The starting design was a 118-residue nanobody that sat against a helix and neighboring loops of its target, an SgcJ/EcaC family oxidoreductase.

Target: MTGEAARTTDTDRTRAVWATMARGWKAGSAELFASIFAEDVDFISVRGTAEKGRERVRARHALLFEGQYRDTVLEIRPDLVRHLRGGAVIVHATTRVIRPDGSSMSLTHAQAVLVEDAGAWHIAAFHNMIPAVP

Starting nanobody: QVQLQESGGGLVQAGGSLRLSCAASGTISIIDVVGWYRQAPGKERELVAGIAKSGVADYADSVKSRFTISRDNAKNTVYLQMNSLKPEDTAVYYCAADDLYNILKEYWGQGTQVTVSS

Here is the predicted structure of the unmutated complex.
Amino acid sequence: MTGEAARTTDTDRTRAVWATMARGWKAGSAELFASIFAEDVDFISVRGTAEKGRERVRARHALLFEGQYRDTVLEIRPDLVRHLRGGAVIVHATTRVIRPDGSSMSLTHAQAVLVEDAGAWHIAAFHNMIPAVP
Amino acid sequence: QVQLQESGGGLVQAGGSLRLSCAASGTISIIDVVGWYRQAPGKERELVAGIAKSGVADYADSVKSRFTISRDNAKNTVYLQMNSLKPEDTAVYYCAADDLYNILKEYWGQGTQVTVSS
Repeated sequence: MTGEAARTTDTDRTRAVWATMARGWKAGSAELFASIFAEDVDFISVRGTAEKGRERVRARHALLFEGQYRDTVLEIRPDLVRHLRGGAVIVHATTRVIRPDGSSMSLTHAQAVLVEDAGAWHIAAFHNMIPAVP
Repeated sequence: QVQLQESGGGLVQAGGSLRLSCAASGTISIIDVVGWYRQAPGKERELVAGIAKSGVADYADSVKSRFTISRDNAKNTVYLQMNSLKPEDTAVYYCAADDLYNILKEYWGQGTQVTVSS
């Protein structure tokens, strides 16, 4: 019971990052979406474009949520969650952007490095990509 | 294919105004968000303002209240009205557009020089 509860709590903490990301996306809220990134995040978009810092990520997504991502839903499936020495966590995730009609706009793979600060997890590095082979 | 052509740059005294235009041609139905970016010597390129097809706009804090972005969908042109210009606004200004259907594609203009003298 105790060990099981402790593991559930740790898993829930890292899950909150993805849940908040998806919630921000669904709401079209760039502020909420960006809140799970570290202030100095290293972010690489699906286009391979590097954005330094949470504010750059927010500004870009504010426009995207009014454009190509408007009314879409982000589905996120963490495929790998691996704790590193020093407390960082590597996550590999499969993500899908789903249009209002249910069709998939994209399927991407992401690698993220998560760090904990004051009981909250943030993404310190994020790298998104479209796999070359399905 | 989409081509973007900037115009309206030039030399202006501090406190002055300029209006940049970004005219789109080609397969214009696939153009989505259009943004104005600028790059000053020795600095990273930064988003200045952007406008969605709906007309909703967002601005960098450094230009909010001084710059206005607008979109004329009938002319396939996006404008950046720049008022109260400062020497630190000196940069090459680029327009860029997102592809509505292909998240990997973006279209860029060649850039137009804006120089603000004291």

All structures and binding effects here were predictions, and experiments might show otherwise. Numbering is sequential along each chain rather than by an antibody scheme.

The binder's V33, L47, A52, V56 and D58 lined the target helix from A59 to E66, with binder D32 on the loop just beyond. In CDR3, D98 and E106 formed salt bridges with target R47, while binder I103 and L104 covered the target's hydrophobic V46 and I130.

Prediction placed the first mutant, D32A/I103N, far below the starting design. Binder D32 had hydrogen-bonded to the backbone of target Q68, and binder I103 had rested on target V46, M105 and I130. The mutant had no reliable pose, and the pair alone could not show which swap was responsible.

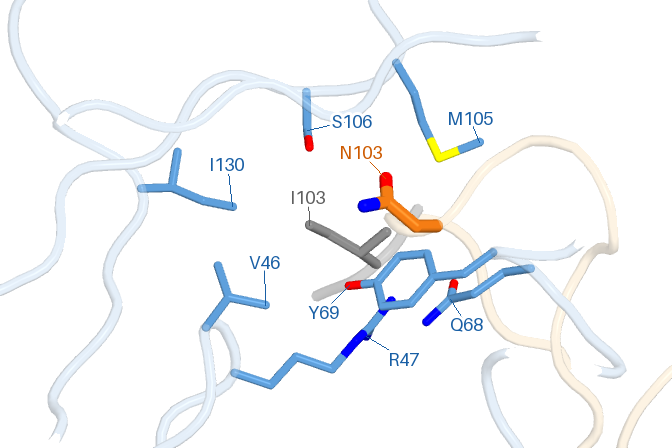
I103N is shown near target V46, M105 and I130, with the old side chain gray, the new one orange and target residues blue. Each close-up shows one of several predicted models, with close polar atoms joined by dashes; the description keeps to bonds found in a majority of the models.

G50L/S54K was predicted to bind far more loosely than the start. In CDR2, G50 had only grazed target L63, and S54 target E66 and R70. No dependable pose emerged, perhaps because one or both longer side chains lacked room.

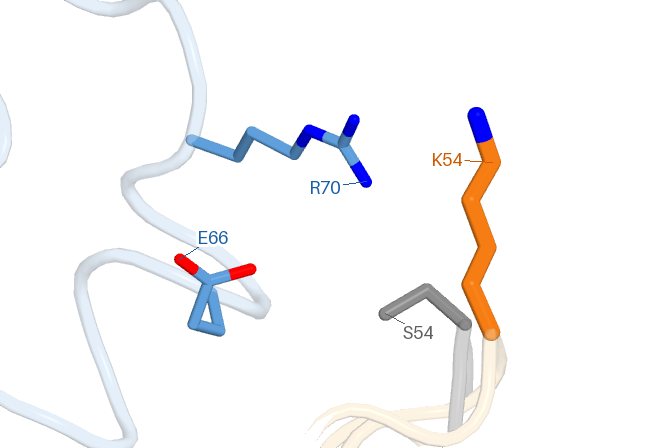
S54K is laid onto the earlier pose beside target E66 and R70.

With I103N alone, predicted binding was greatly improved. The asparagine gave up target V46 and I130 but kept M105 and hydrogen-bonded to Y69 and S106, whose hydroxyls plausibly suited an amide better than a hydrocarbon. Elsewhere, binder D58 switched its salt bridge from target R58 to R56, and binder D61 escaped the like charge of target E55. This became the working design, and it pointed to D32A as the earlier liability.

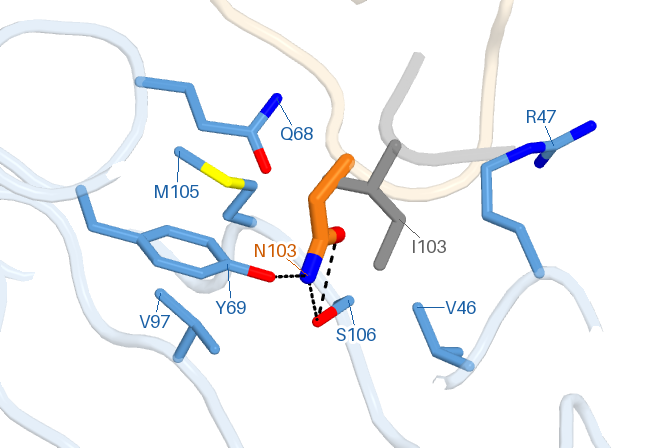
I103N is shown among target Y69, M105 and S106.

Y59L/E106Q was a predicted regression from the working design. Binder position 59 lost its backbone hydrogen bond to target R56, and position 106 traded its salt bridge with target R47 for a hydrogen bond. Loosening the hold on either arginine could have accounted for it.

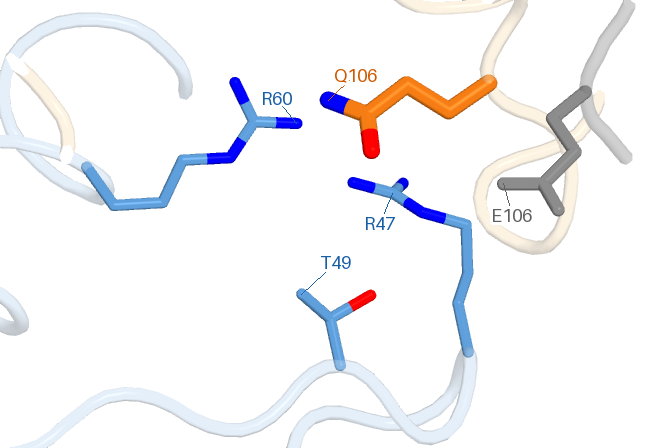
E106Q is shown with target R47, T49 and R60.

Y101W/N103H sent computed binding far down. The backbone of binder Y101 had bonded to target R99, and binder N103 had linked target Y69 and S106. A histidine ring may have been unable to match the amide's geometry, but with two swaps and no trustworthy pose, that remained a guess.

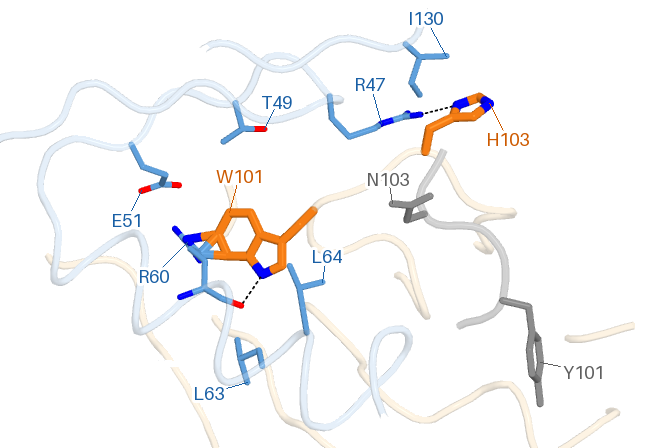
N103H and Y101W are shown with target R47, R60, L63 and I130.

Modeling suggested that with D32S/E106Q the binder gained affinity. S32 hydrogen-bonded to target Q68 and packed against it, while binder Q106 still lay on target R47 without the salt bridge. Binder D98 also gained a hydrogen bond to target Q68, though binder D99 lost one. The small, neutral serine may have allowed a better fit around that glutamine, but neither swap was tested alone. Both joined I103N in the working design.

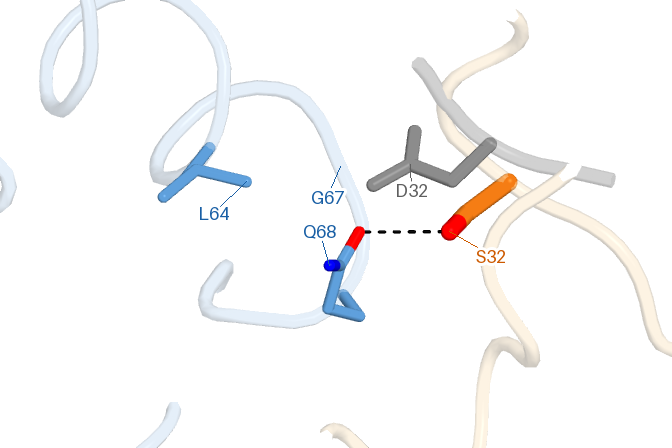
D32S is shown beside target L64, G67 and Q68.

The prediction for D58W/Q106D fell far below the working design, with no credible pose. Binder D58 had paired with target R56 and R60, and binder Q106 had leaned on target R47. A bulky, uncharged indole could not replace two salt bridges, making it the likelier culprit, though Q106D may have contributed.

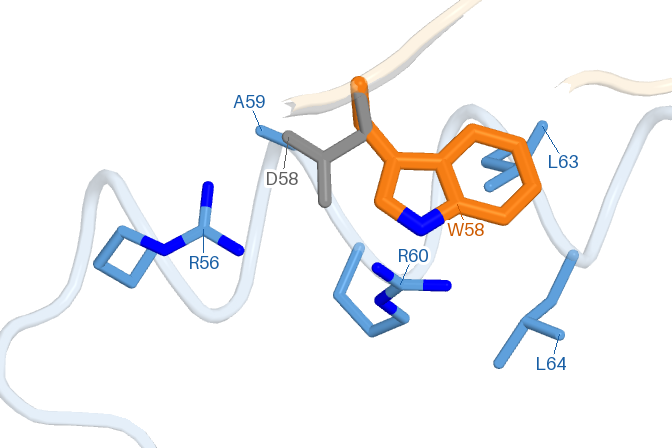
D58W is laid onto the earlier pose near target R56, A59, R60 and L63.

N102D/N103V came out as a looser binder in the model. Binder position 102 made only glancing contact before and after. Valine at 103 packed against target M105 and S106 but had no side-chain hydrogen bonds to offer Y69 or S106, and binder S32 and D98 lost theirs to target Q68. Those losses probably mattered, although the added charge could not be excluded.

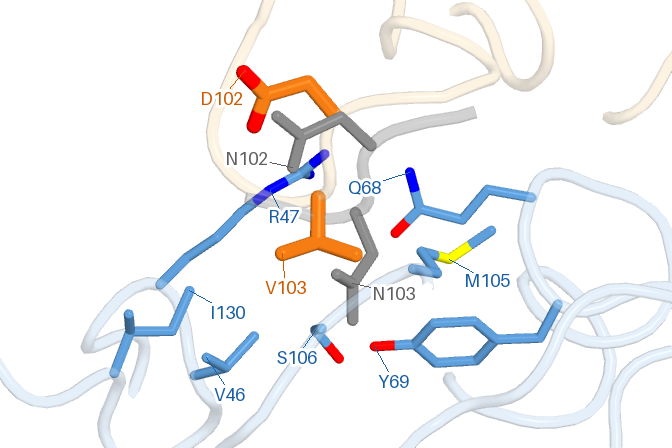
N103V and N102D are shown with target Q68, Y69, M105 and S106.

Binding-wise, D98S was predicted to be severely impaired. Binder D98 had joined two target loops, through a salt bridge to R47 and a hydrogen bond to Q68. The mutant could not be placed with confidence; presumably a shorter, neutral serine could not serve both partners.

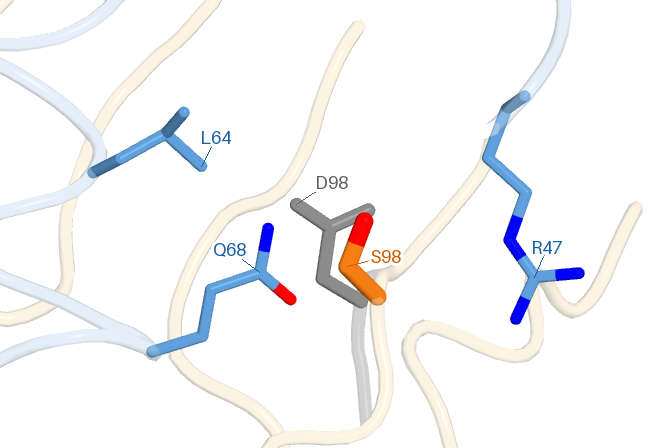
D98S is shown near target R47, L64 and Q68.

D58E was a computed step back from the working design. The glutamate kept both salt bridges to target R56 and R60, and binder D98 even gained one to target R60. The contacts did not explain the loss.

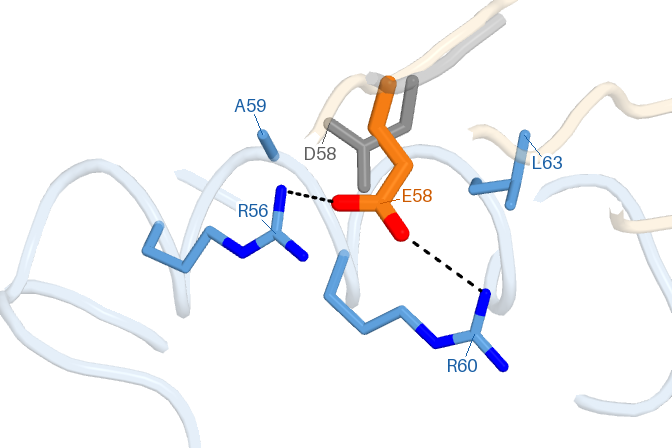
D58E is shown against target R56, A59, R60 and L63.

G50Y took predicted binding sharply down and left no convincing pose. Binder G50 had just brushed target L63. Together with the earlier leucine mutant, this suggested that large side chains did not fit here, whether against the helix or within the nanobody itself.

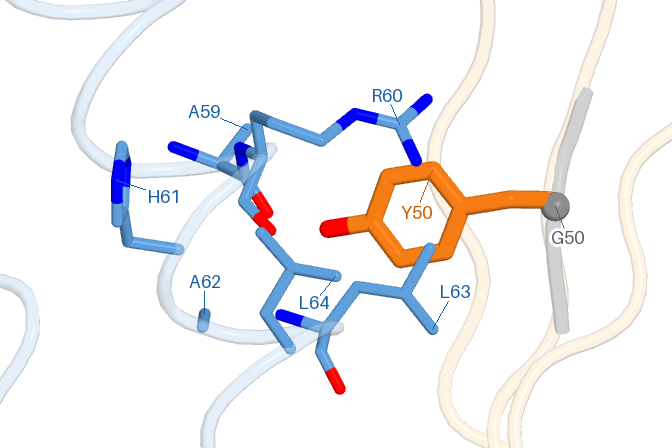
G50Y is laid onto the earlier pose along target A59 to L64.

Modeling indicated that D99W cost the binder a great deal of affinity. D99 had only skimmed target Q68, and the tryptophan found no lasting partner. The pose shifted, taking binder S32 off target G67 and breaking its hydrogen bond to Q68. The aspartate may have mattered indirectly, by shaping CDR3.

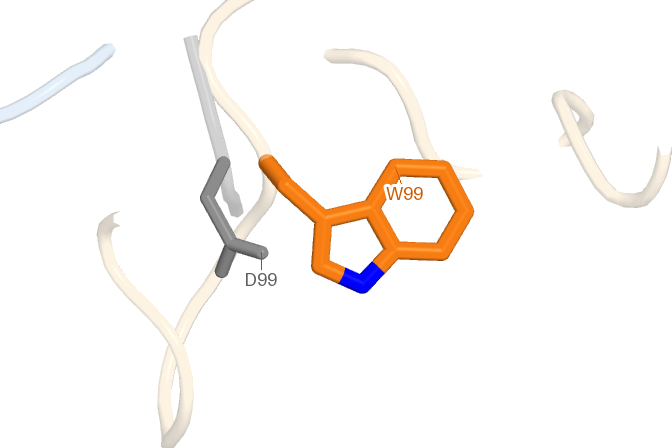
D99W is shown with the old binder laid onto the new pose.

S54L/L100M ranked below the working design in predicted binding. Binder S54 had by then been hydrogen-bonding to target E66, which a leucine side chain could not do. Binder L100 had packed against target Q68, whereas methionine made only light contact. Either loss could have been responsible.

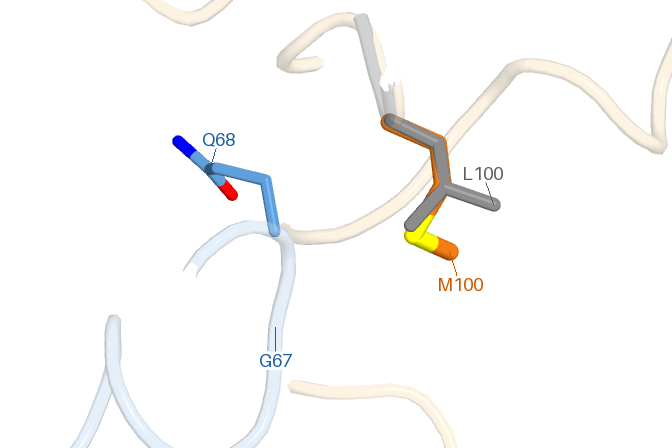
L100M is shown beside target G67 and Q68.

V33I/Y59L was predicted to bind more tightly than the working design. Binder V33 had reached only target L63; isoleucine, one carbon larger, also reached L64 and G67. Binder position 59 again lost its backbone bond to target R56, so the added hydrophobic packing seemed the likelier source of the gain, though no mutant isolated it. Both swaps were carried forward.

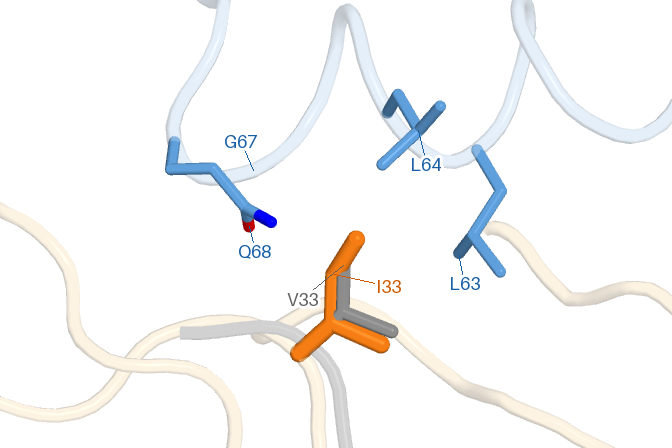
V33I is shown against target L63, L64, G67 and Q68.

With I28T/V56R, modeled binding was badly impaired. Binder position 28 made no stable target contact either way. Binder V56 had rested on target E66, whereas the arginine sat near target R58, suggesting repulsion between the positive charges. Binder I33 also lost its packing against target G67.

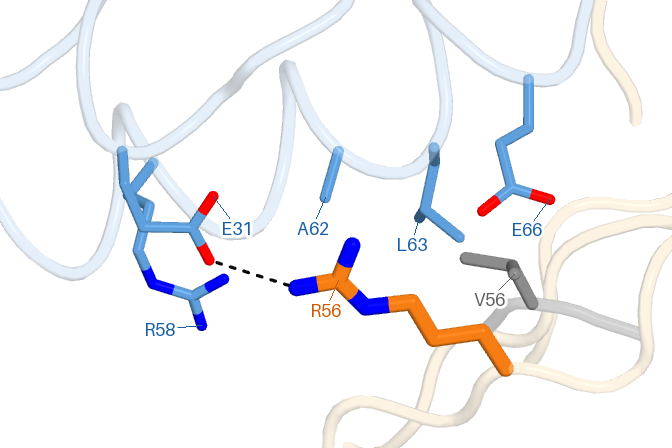
V56R is shown near target R58, A62 and E66.

The best design overall was D32S/V33I/Y59L/I103N/E106Q, predicted to bind far better than the start, with a confidently modeled interface.

Final nanobody: QVQLQESGGGLVQAGGSLRLSCAASGTISIISIVGWYRQAPGKERELVAGIAKSGVADLADSVKSRFTISRDNAKNTVYLQMNSLKPEDTAVYYCAADDLYNNLKQYWGQGTQVTVSS

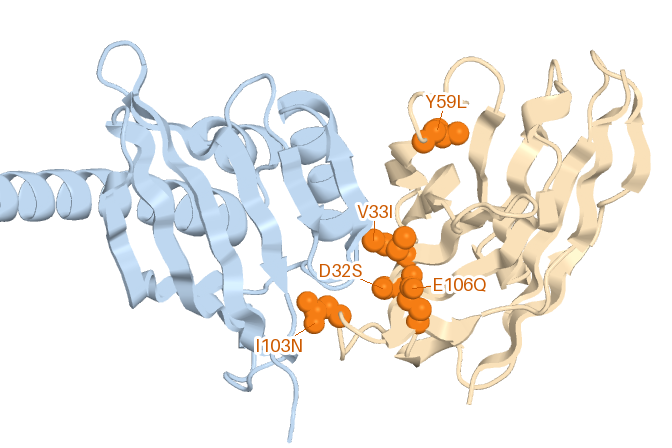
The final complex is shown with the target pale blue, the binder pale orange and side chains that differ from the start as orange spheres.

The predictions favored a binder that met the target's arginines with aspartates: D58 for target R56 and R60, where even glutamate did worse, and D98 for target R47. They favored compact, neutral hydrogen-bonding side chains at polar sites, most clearly N103 for target Y69 and S106, and more tentatively S32 for target Q68 and S54 for target E66. Hydrophobic packing came from binder I33 on target L63 and L64, and from binder L104 on target V46 and I130. Y59L and E106Q were tolerated alongside other swaps but did worse as a pair. On the binder, the predictions argued against large side chains at 50 and 99 and, from paired swaps only, against alanine at 32, positive charge at 56, tryptophan at 58, and valine or histidine at 103.